Target, an FHA domain-containing protein from Acidobacteriota (possibly a single domain of it): MPVDTTEQSPLPSPRDTGKSEPLKLPVGRRLSLAVLDGPDAGMVYRIEKPRISIGRASADLTLNDTEASRLHAAIEVRDQLIMLNDLGSTNGTLIGGEKILGATEIGDKAEFQVGATTLMLIVTEDG

Starting design, a 92-residue minibinder: QNIKELLKAIKSRMSKKEFREFQRLFYIFAAKFIGDSEDYKQELKELIKLLKKLEKPVREEMYKYMENYFKGYKNDPKFRKILEEFRKVIRQ

Modelled complex:
Amino acid sequence: MPVDTTEQSPLPSPRDTGKSEPLKLPVGRRLSLAVLDGPDAGMVYRIEKPRISIGRASADLTLNDTEASRLHAAIEVRDQLIMLNDLGSTNGTLIGGEKILGATEIGDKAEFQVGATTLMLIVTEDG
Amino acid sequence: QNIKELLKAIKSRMSKKEFREFQRLFYIFAAKFIGDSEDYKQELKELIKLLKKLEKPVREEMYKYMENYFKGYKNDPKFRKILEEFRKVIRQ
């Protein structure tokens, strides 16, 4: 079985030369990150700008997690498209226990790991 | 502050699966309630359902955790009604 049975290649992706959406928070929705595990468990952080960094030092979401890199990961929001990217961290950024290899779309209730910290994305409608 | 101790106490009295389900329900509820979303009621119903399955001391720890977590909302009428509903379940 070929390893590159890329499942019949993915559907046409927006990586053509067309323009991706600009960095912009979605209208009518709120985005938050909840910390489920790690030294900061219990924290709920509201995403208030369309790009935030996550890490141990000088990040928008700063973790008390010694296993996280200083600037570990970023979330970039383009309206309804929410991307998670690793910023060259030592231990990688994990979804489902596997390191992401490039910018990766995440959705409501997606869980990912940075260092010893597990975070969950929460997407809610504005009331 | 006591809130980390309360969370540890709750964790120690549940299975891993139960604790993660509590966390998902609670933090989604919190995000919706703080964000003035009207759809927090689904998570609230599930939290109450989970609470009913637990022994009384664990129910009391969950109540204290919620009260502490939302200490800035202690005078909010919507939050007060939620606390009353939890209190009724604790007494059963």

The site lay mostly on the target's strands, where A34, L36, V44, M120 and I122 offered a nonpolar surface beside A41 and G42. Charged and polar residues included D37, D108, K109, E111, T124 and E125. All structures and binding outcomes here were predicted by computation, and none was measured.

The starting binder relied on helix 2. Its Y27 lay across target A34, L36, G42 and V44, its I28 and A31 met I122, and its R20 and R24 formed salt bridges with E111. This design was the first baseline, the best so far against which each mutant was compared.

R20K+Y27F sent computed binding sharply down. In helix 2, binder K20 kept the salt bridge to target E111 but lost arginine's packing on L36. Binder F27, lacking tyrosine's hydroxyl, stayed on target A34, L36 and G42 but no longer reached V44. Thinner coverage of the nonpolar surface may have been the cost, though neither mutation could be singled out.

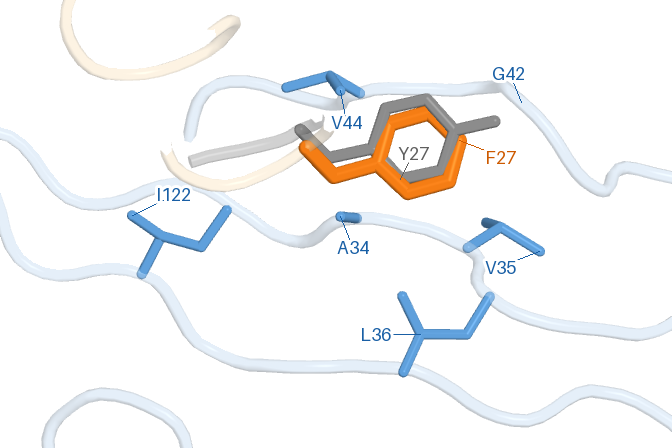
Binder Y27F near target A34, L36, G42 and V44, with the old side chain in gray, the new one in orange and target residues in blue. The close-ups each come from a single predicted structure, whose polar contacts are dashed; the text goes by what most predictions agree on, which may be fewer bonds.

With Q23I+K32Q, also in helix 2, computed binding fell a long way. Binder Q23 had hydrogen-bonded to the backbone of target L36, whereas isoleucine could only pack, against L36 and G42. Binder Q32 gave up lysine's contact with target T124 and just grazed K109. The whole binder shifted, its F19 settling on target A41 and G42 while its Y27 left L36 and G42. Either mutation could have caused the move.

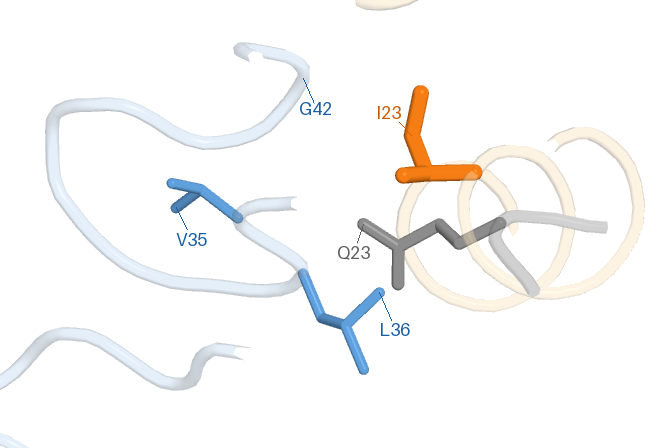
Binder Q23I beside target V35, L36 and G42.

A31V+S37D raised computed binding. Binder A31 had touched only target I122, and the larger valine reached S32 and T124 as well. In the loop after helix 2, binder S37 had merely brushed target E125, while aspartate hydrogen-bonded to its backbone. A salt bridge also appeared between binder K11 and target D37. Fuller packing and the new backbone bond were both plausible contributors, and the pair entered the baseline.

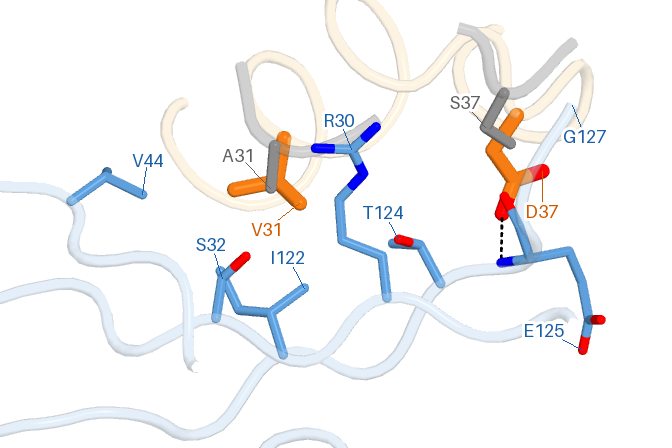
Binder A31V and S37D with target S32, I122, T124 and E125.

Computed binding went down with Y65K, in helix 4. The tyrosine had only skimmed target G42, and lysine made no lasting contact. Binder I3 and Y27 gained contacts with G42, but binder L7 left target A41 and binder K11 lost its bridge to target D37. The aromatic ring may have helped position the neighboring helices, since its own contact seemed too small to explain the loss.

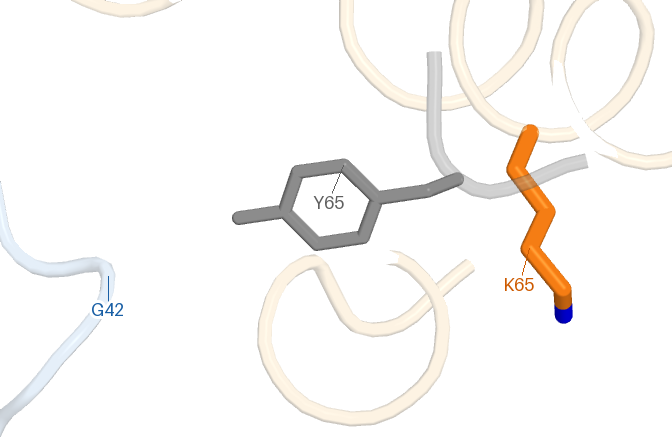
Binder Y65K near target G42.

K16R left computed binding about where it was. Neither lysine nor arginine at this helix 2 position held a steady contact with the target, and the baseline kept lysine.

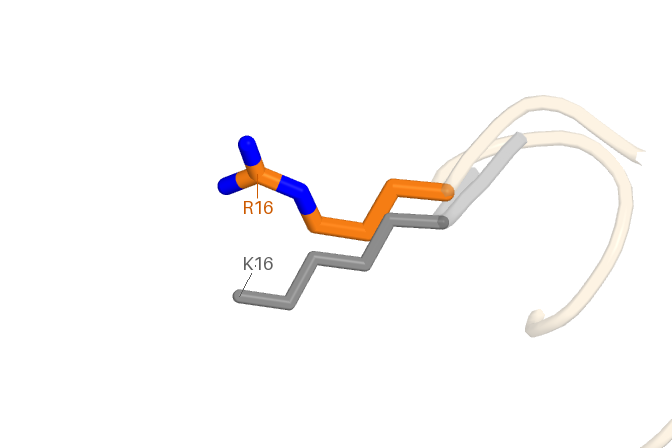
Binder K16R, with no target residue near enough to be drawn.

Q23L moved computed binding up. Binder L23 gave up glutamine's hydrogen bond to the backbone of target L36 and packed on L36, A41 and G42. Around it, binder R24 gained packing on L36, and binder Y27 hydrogen-bonded to the backbone of G42. Binder L7 left A41, and binder K16 replaced K11 and R20 as the partner of target D37.

Covering this nonpolar patch was apparently worth more than the glutamine's bond. The earlier isoleucine had not reached A41, and its branching near the backbone suits a helix less well, but it had come with K32Q, so the comparison was imperfect. Q23L joined the baseline.

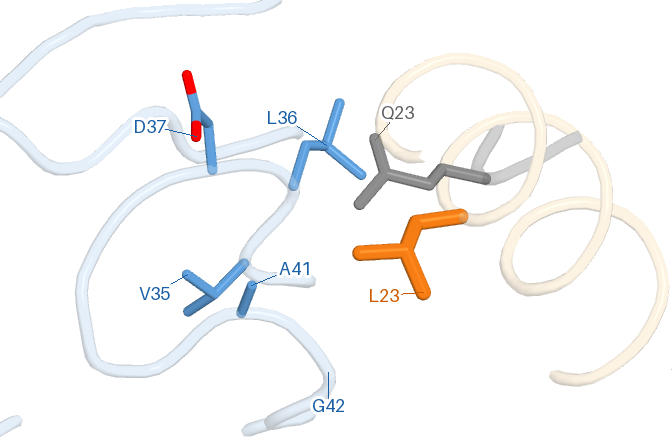
Binder Q23L among target L36, D37, A41 and G42.

V31H+K32R+E43D brought a large drop in computed binding. In the baseline, binder K32 formed a salt bridge with target D108, packed on I122 and hydrogen-bonded to the backbone of V123. Arginine did none of this and sat near the like charge of target K109. In helix 3, binder D43, a carbon shorter than glutamate, lost the bridge to K109.

Binder H31 touched target I122 and T124, placing a bulkier, more polar group where valine had met I122. The binder's G35 and D37 also lost contacts with target R30 and E125, respectively. This end of the interface appeared to have loosened, though the blame could not be divided among the mutations.

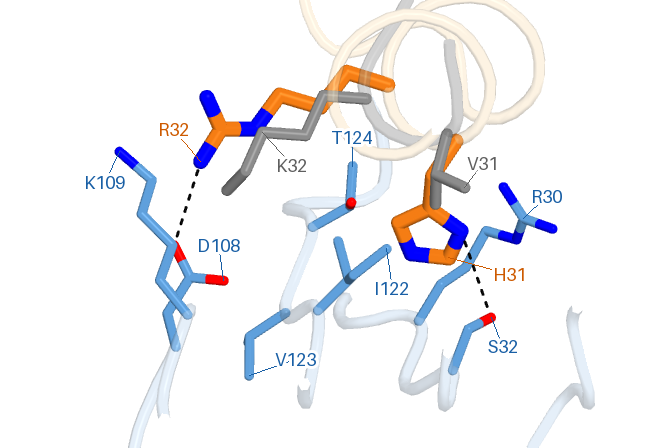
Binder V31H and K32R near target D108, K109, I122, V123 and T124.

K16R, tried on the baseline containing L23, made no real difference to computed binding. Binder position 16 now formed a salt bridge with target D37, and either positive side chain could supply it. The baseline was unchanged.

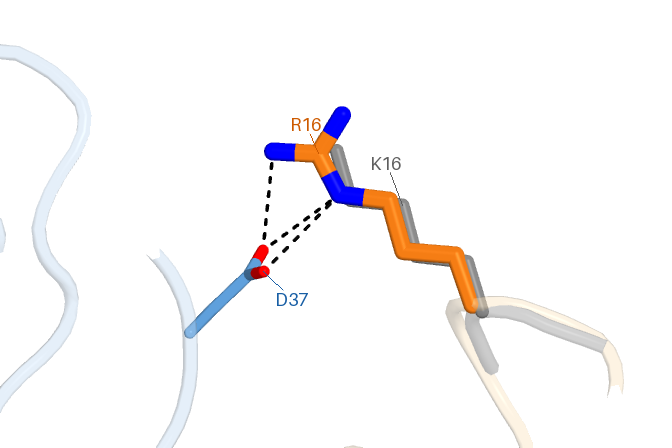
Binder K16R beside target D37.

For K16R+R20K+Y27F, computed binding went up. Binder R16 kept the bridge to target D37, and binder K20 retained both L36 and E111 while adding packing on T118. Binder F27 lost the hydrogen bond to the backbone of target G42 but still covered A34, G42 and V44.

R20K+Y27F had fared badly in the starting design, where the contacts from binder 20 to target L36 and from binder 27 to V44 were lost. Here both survived, perhaps because the intervening mutations had seated the helix differently. K16R alone had been neutral, which suggested that the gain involved the other mutations. All three were carried forward.

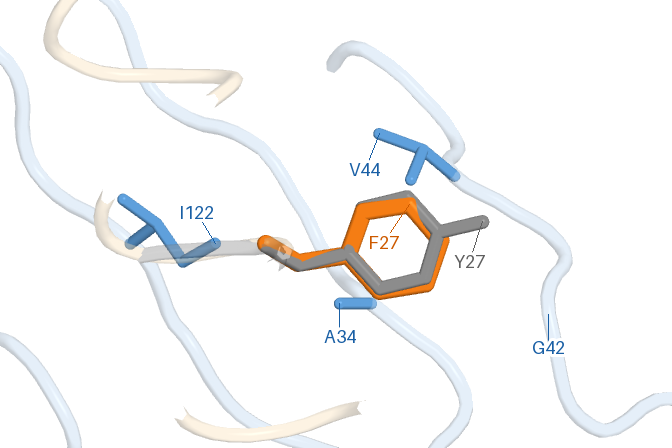
Binder Y27F against target A34, G42, V44 and I122.

E38P had little effect on computed binding. This binder loop position made no stable target contact with either residue, and the loop seemed to tolerate proline's restricted backbone. The mutation was not kept.

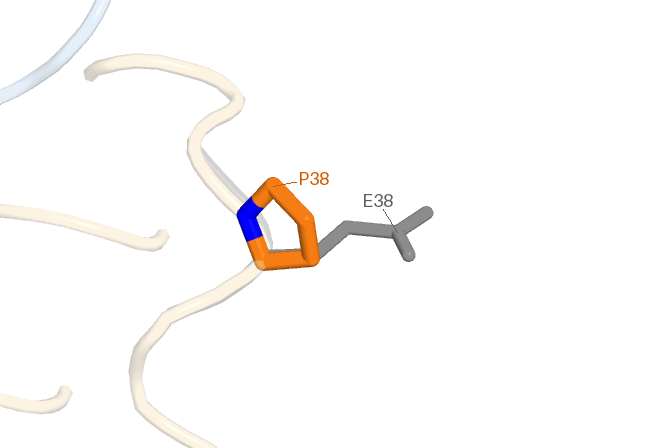
Binder E38P, with no target residue within drawing range.

Computed binding held level with R80Q. The position lay in binder helix 5, off the interface before and after, so removing its charge broke no pairing with the target. The baseline retained arginine.

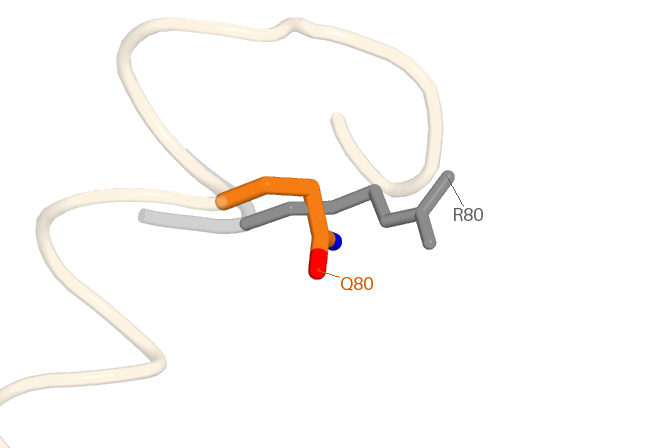
Binder R80Q, with no target residue close enough to show.

E21D+G35A+Y63V produced no clear change in computed binding. Binder positions 21 in helix 2 and 63 in helix 4 had no steady target partners. At the end of helix 2, binder G35 had lightly touched target T124 and E125, while alanine packed on T124 and made a backbone-to-backbone hydrogen bond with G127. Binder R24 gained a bridge to target E111, and binder K32 reached T124. These added contacts brought no net benefit, and the mutant was set aside.

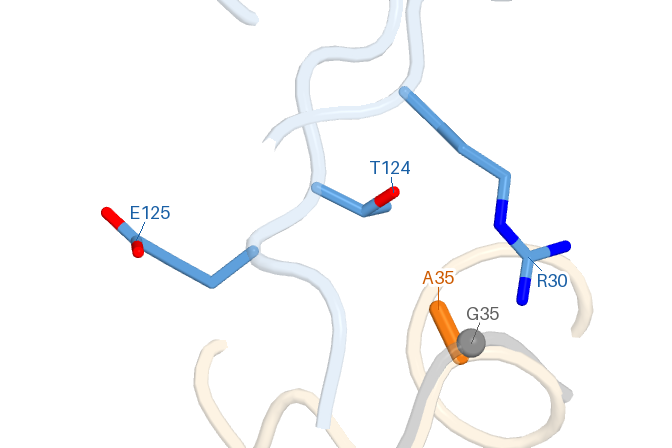
Binder G35A near target R30, T124 and E125.

With R13K+I82V, computed binding stayed much the same. Both were conservative mutations, in binder helices 1 and 5, at positions without lasting target contact. Neither was adopted.

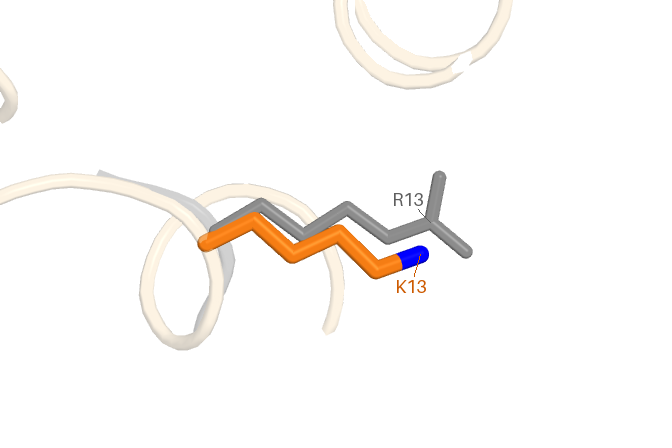
Binder R13K, with no target residue near enough to appear.

G35A+F79M+K81E likewise left computed binding essentially unmoved. Binder A35 and K32 again packed on target T124, while the helix 5 mutations stayed clear of the target. A second neutral result with alanine at binder 35 suggested that extra packing on T124 offered little, and the baseline stood.

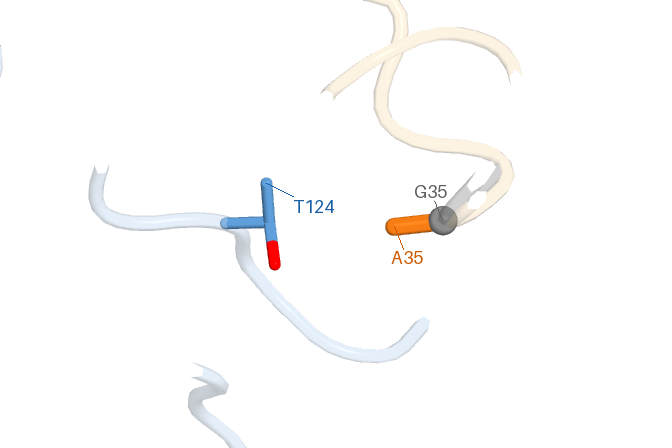
Binder G35A beside target T124.

F19L+L23M+I28T, all in helix 2, drove computed binding far down. Binder L19 lost phenylalanine's faint touch on target A41, and binder M23 kept L36 and A41 but not G42. Binder I28 had packed on target K109 and M120, whereas the smaller, polar threonine only skimmed them and I122.

Binder K32 also lost its hold on target D108, I122 and V123. New contacts from binder I3, R24 and V31 did not compensate. Weaker nonpolar packing in the middle of the helix was a likely cause, although no single mutation was isolated.

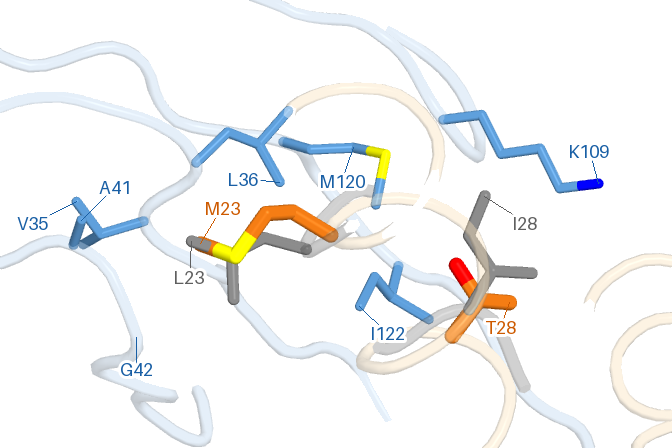
Binder L23M and I28T facing target L36, A41, G42, K109, M120 and I122.

Computed binding barely responded to E43N+N68A. Binder N43 lost glutamate's salt bridge to target K109, and position 68 in helix 4 had no steady target contact either way. The bridge therefore looked dispensable, which pointed toward binder 31 or 32 as the source of the drop with V31H+K32R+E43D. The baseline kept E43 and N68.

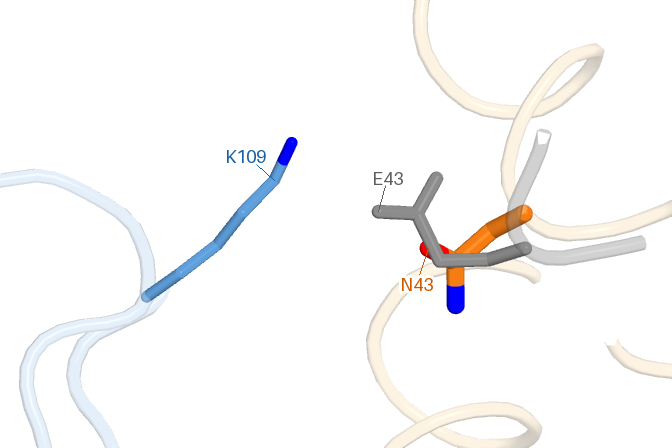
Binder E43N near target K109.

F86V neither raised nor lowered computed binding appreciably. Shrinking this helix 5 side chain changed no direct contact, since neither residue engaged the target, and phenylalanine remained in the baseline.

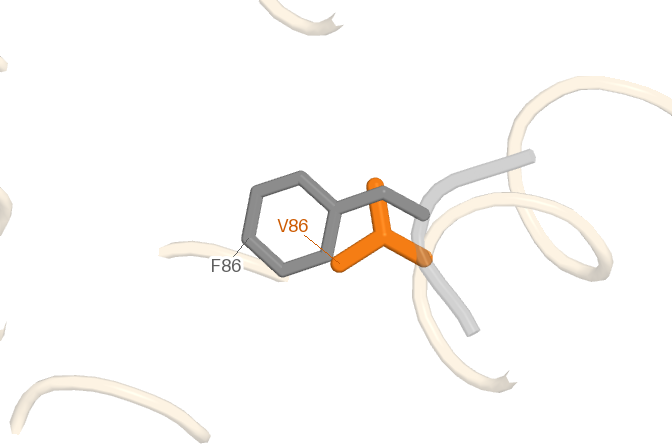
Binder F86V, with no target residue close enough to be drawn.

Reversing an earlier mutation with K20R kept computed binding about level. Like lysine, binder R20 packed on target L36 and T118 and formed a salt bridge with E111, and the baseline stayed as it was. With both lysine and arginine acceptable at binder 16 and 20, Y27F became the likeliest source of the gain from K16R+R20K+Y27F. The contacts did not show why losing the hydroxyl would help.

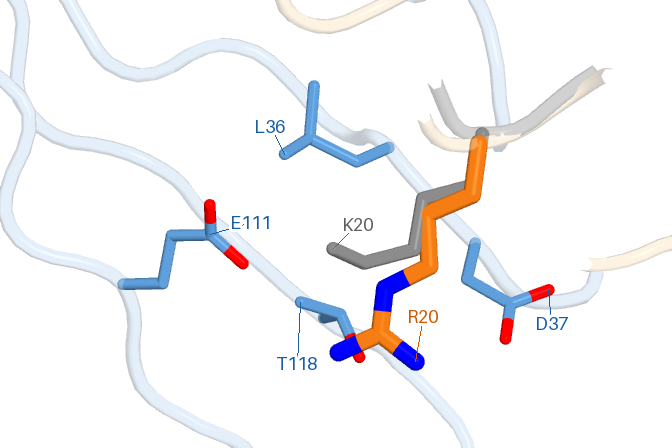
Binder K20R with target L36, D37, E111 and T118.

The best design overall carried K16R+R20K+Q23L+Y27F+A31V+S37D. Its computed binding was far above that of the starting design, and its interface was predicted with confidence.

Final design: QNIKELLKAIKSRMSRKEFKEFLRLFFIFAVKFIGDDEDYKQELKELIKLLKKLEKPVREEMYKYMENYFKGYKNDPKFRKILEEFRKVIRQ

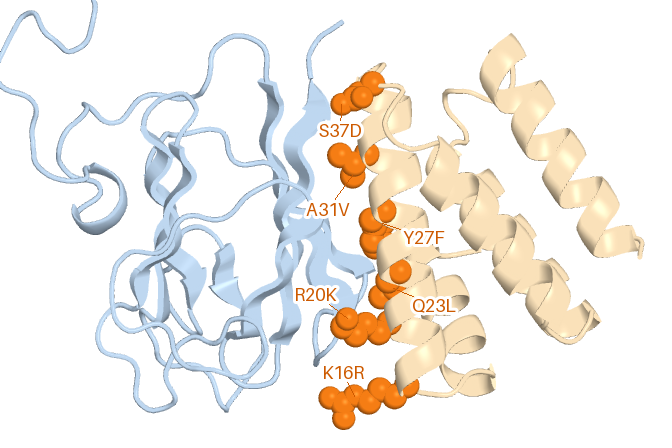
The whole final complex, with the target in pale blue, the binder in pale orange and side chains that differ from the start as orange spheres.

For this target, the predictions favored a helix presenting a continuous nonpolar face to the strands. Leucine at binder 23, covering target L36, A41 and G42, was the clearest individual gain. The face continued with an aromatic ring at binder 27 over target A34, G42 and V44, isoleucine at 28 against K109 and M120, and valine at 31 on I122. Phenylalanine at 27 was favored only in the later background, once L23, V31 and D37 were in the binder.

Around that face, the predictions favored long positive side chains at binder 16 and 20, either lysine or arginine, to pair with target D37 and E111. Binder R24 added packing on target L36 and M120. Lysine at binder 32 engaged target D108, I122 and the backbone of V123, and every mutant that replaced it fell sharply in computed binding, always alongside other mutations. Aspartate at binder 37, which arrived together with V31, bonded to the backbone of target E125.

The predictions argued against lysine in place of binder Y65 and, less directly, against a small polar residue at 28, a bulky polar one at 31, or isoleucine or methionine at 23. They gave no reward for extra contact at binder 35 or for the mutations tried in helix 5, and showed little need for the salt bridge from binder 43 to target K109.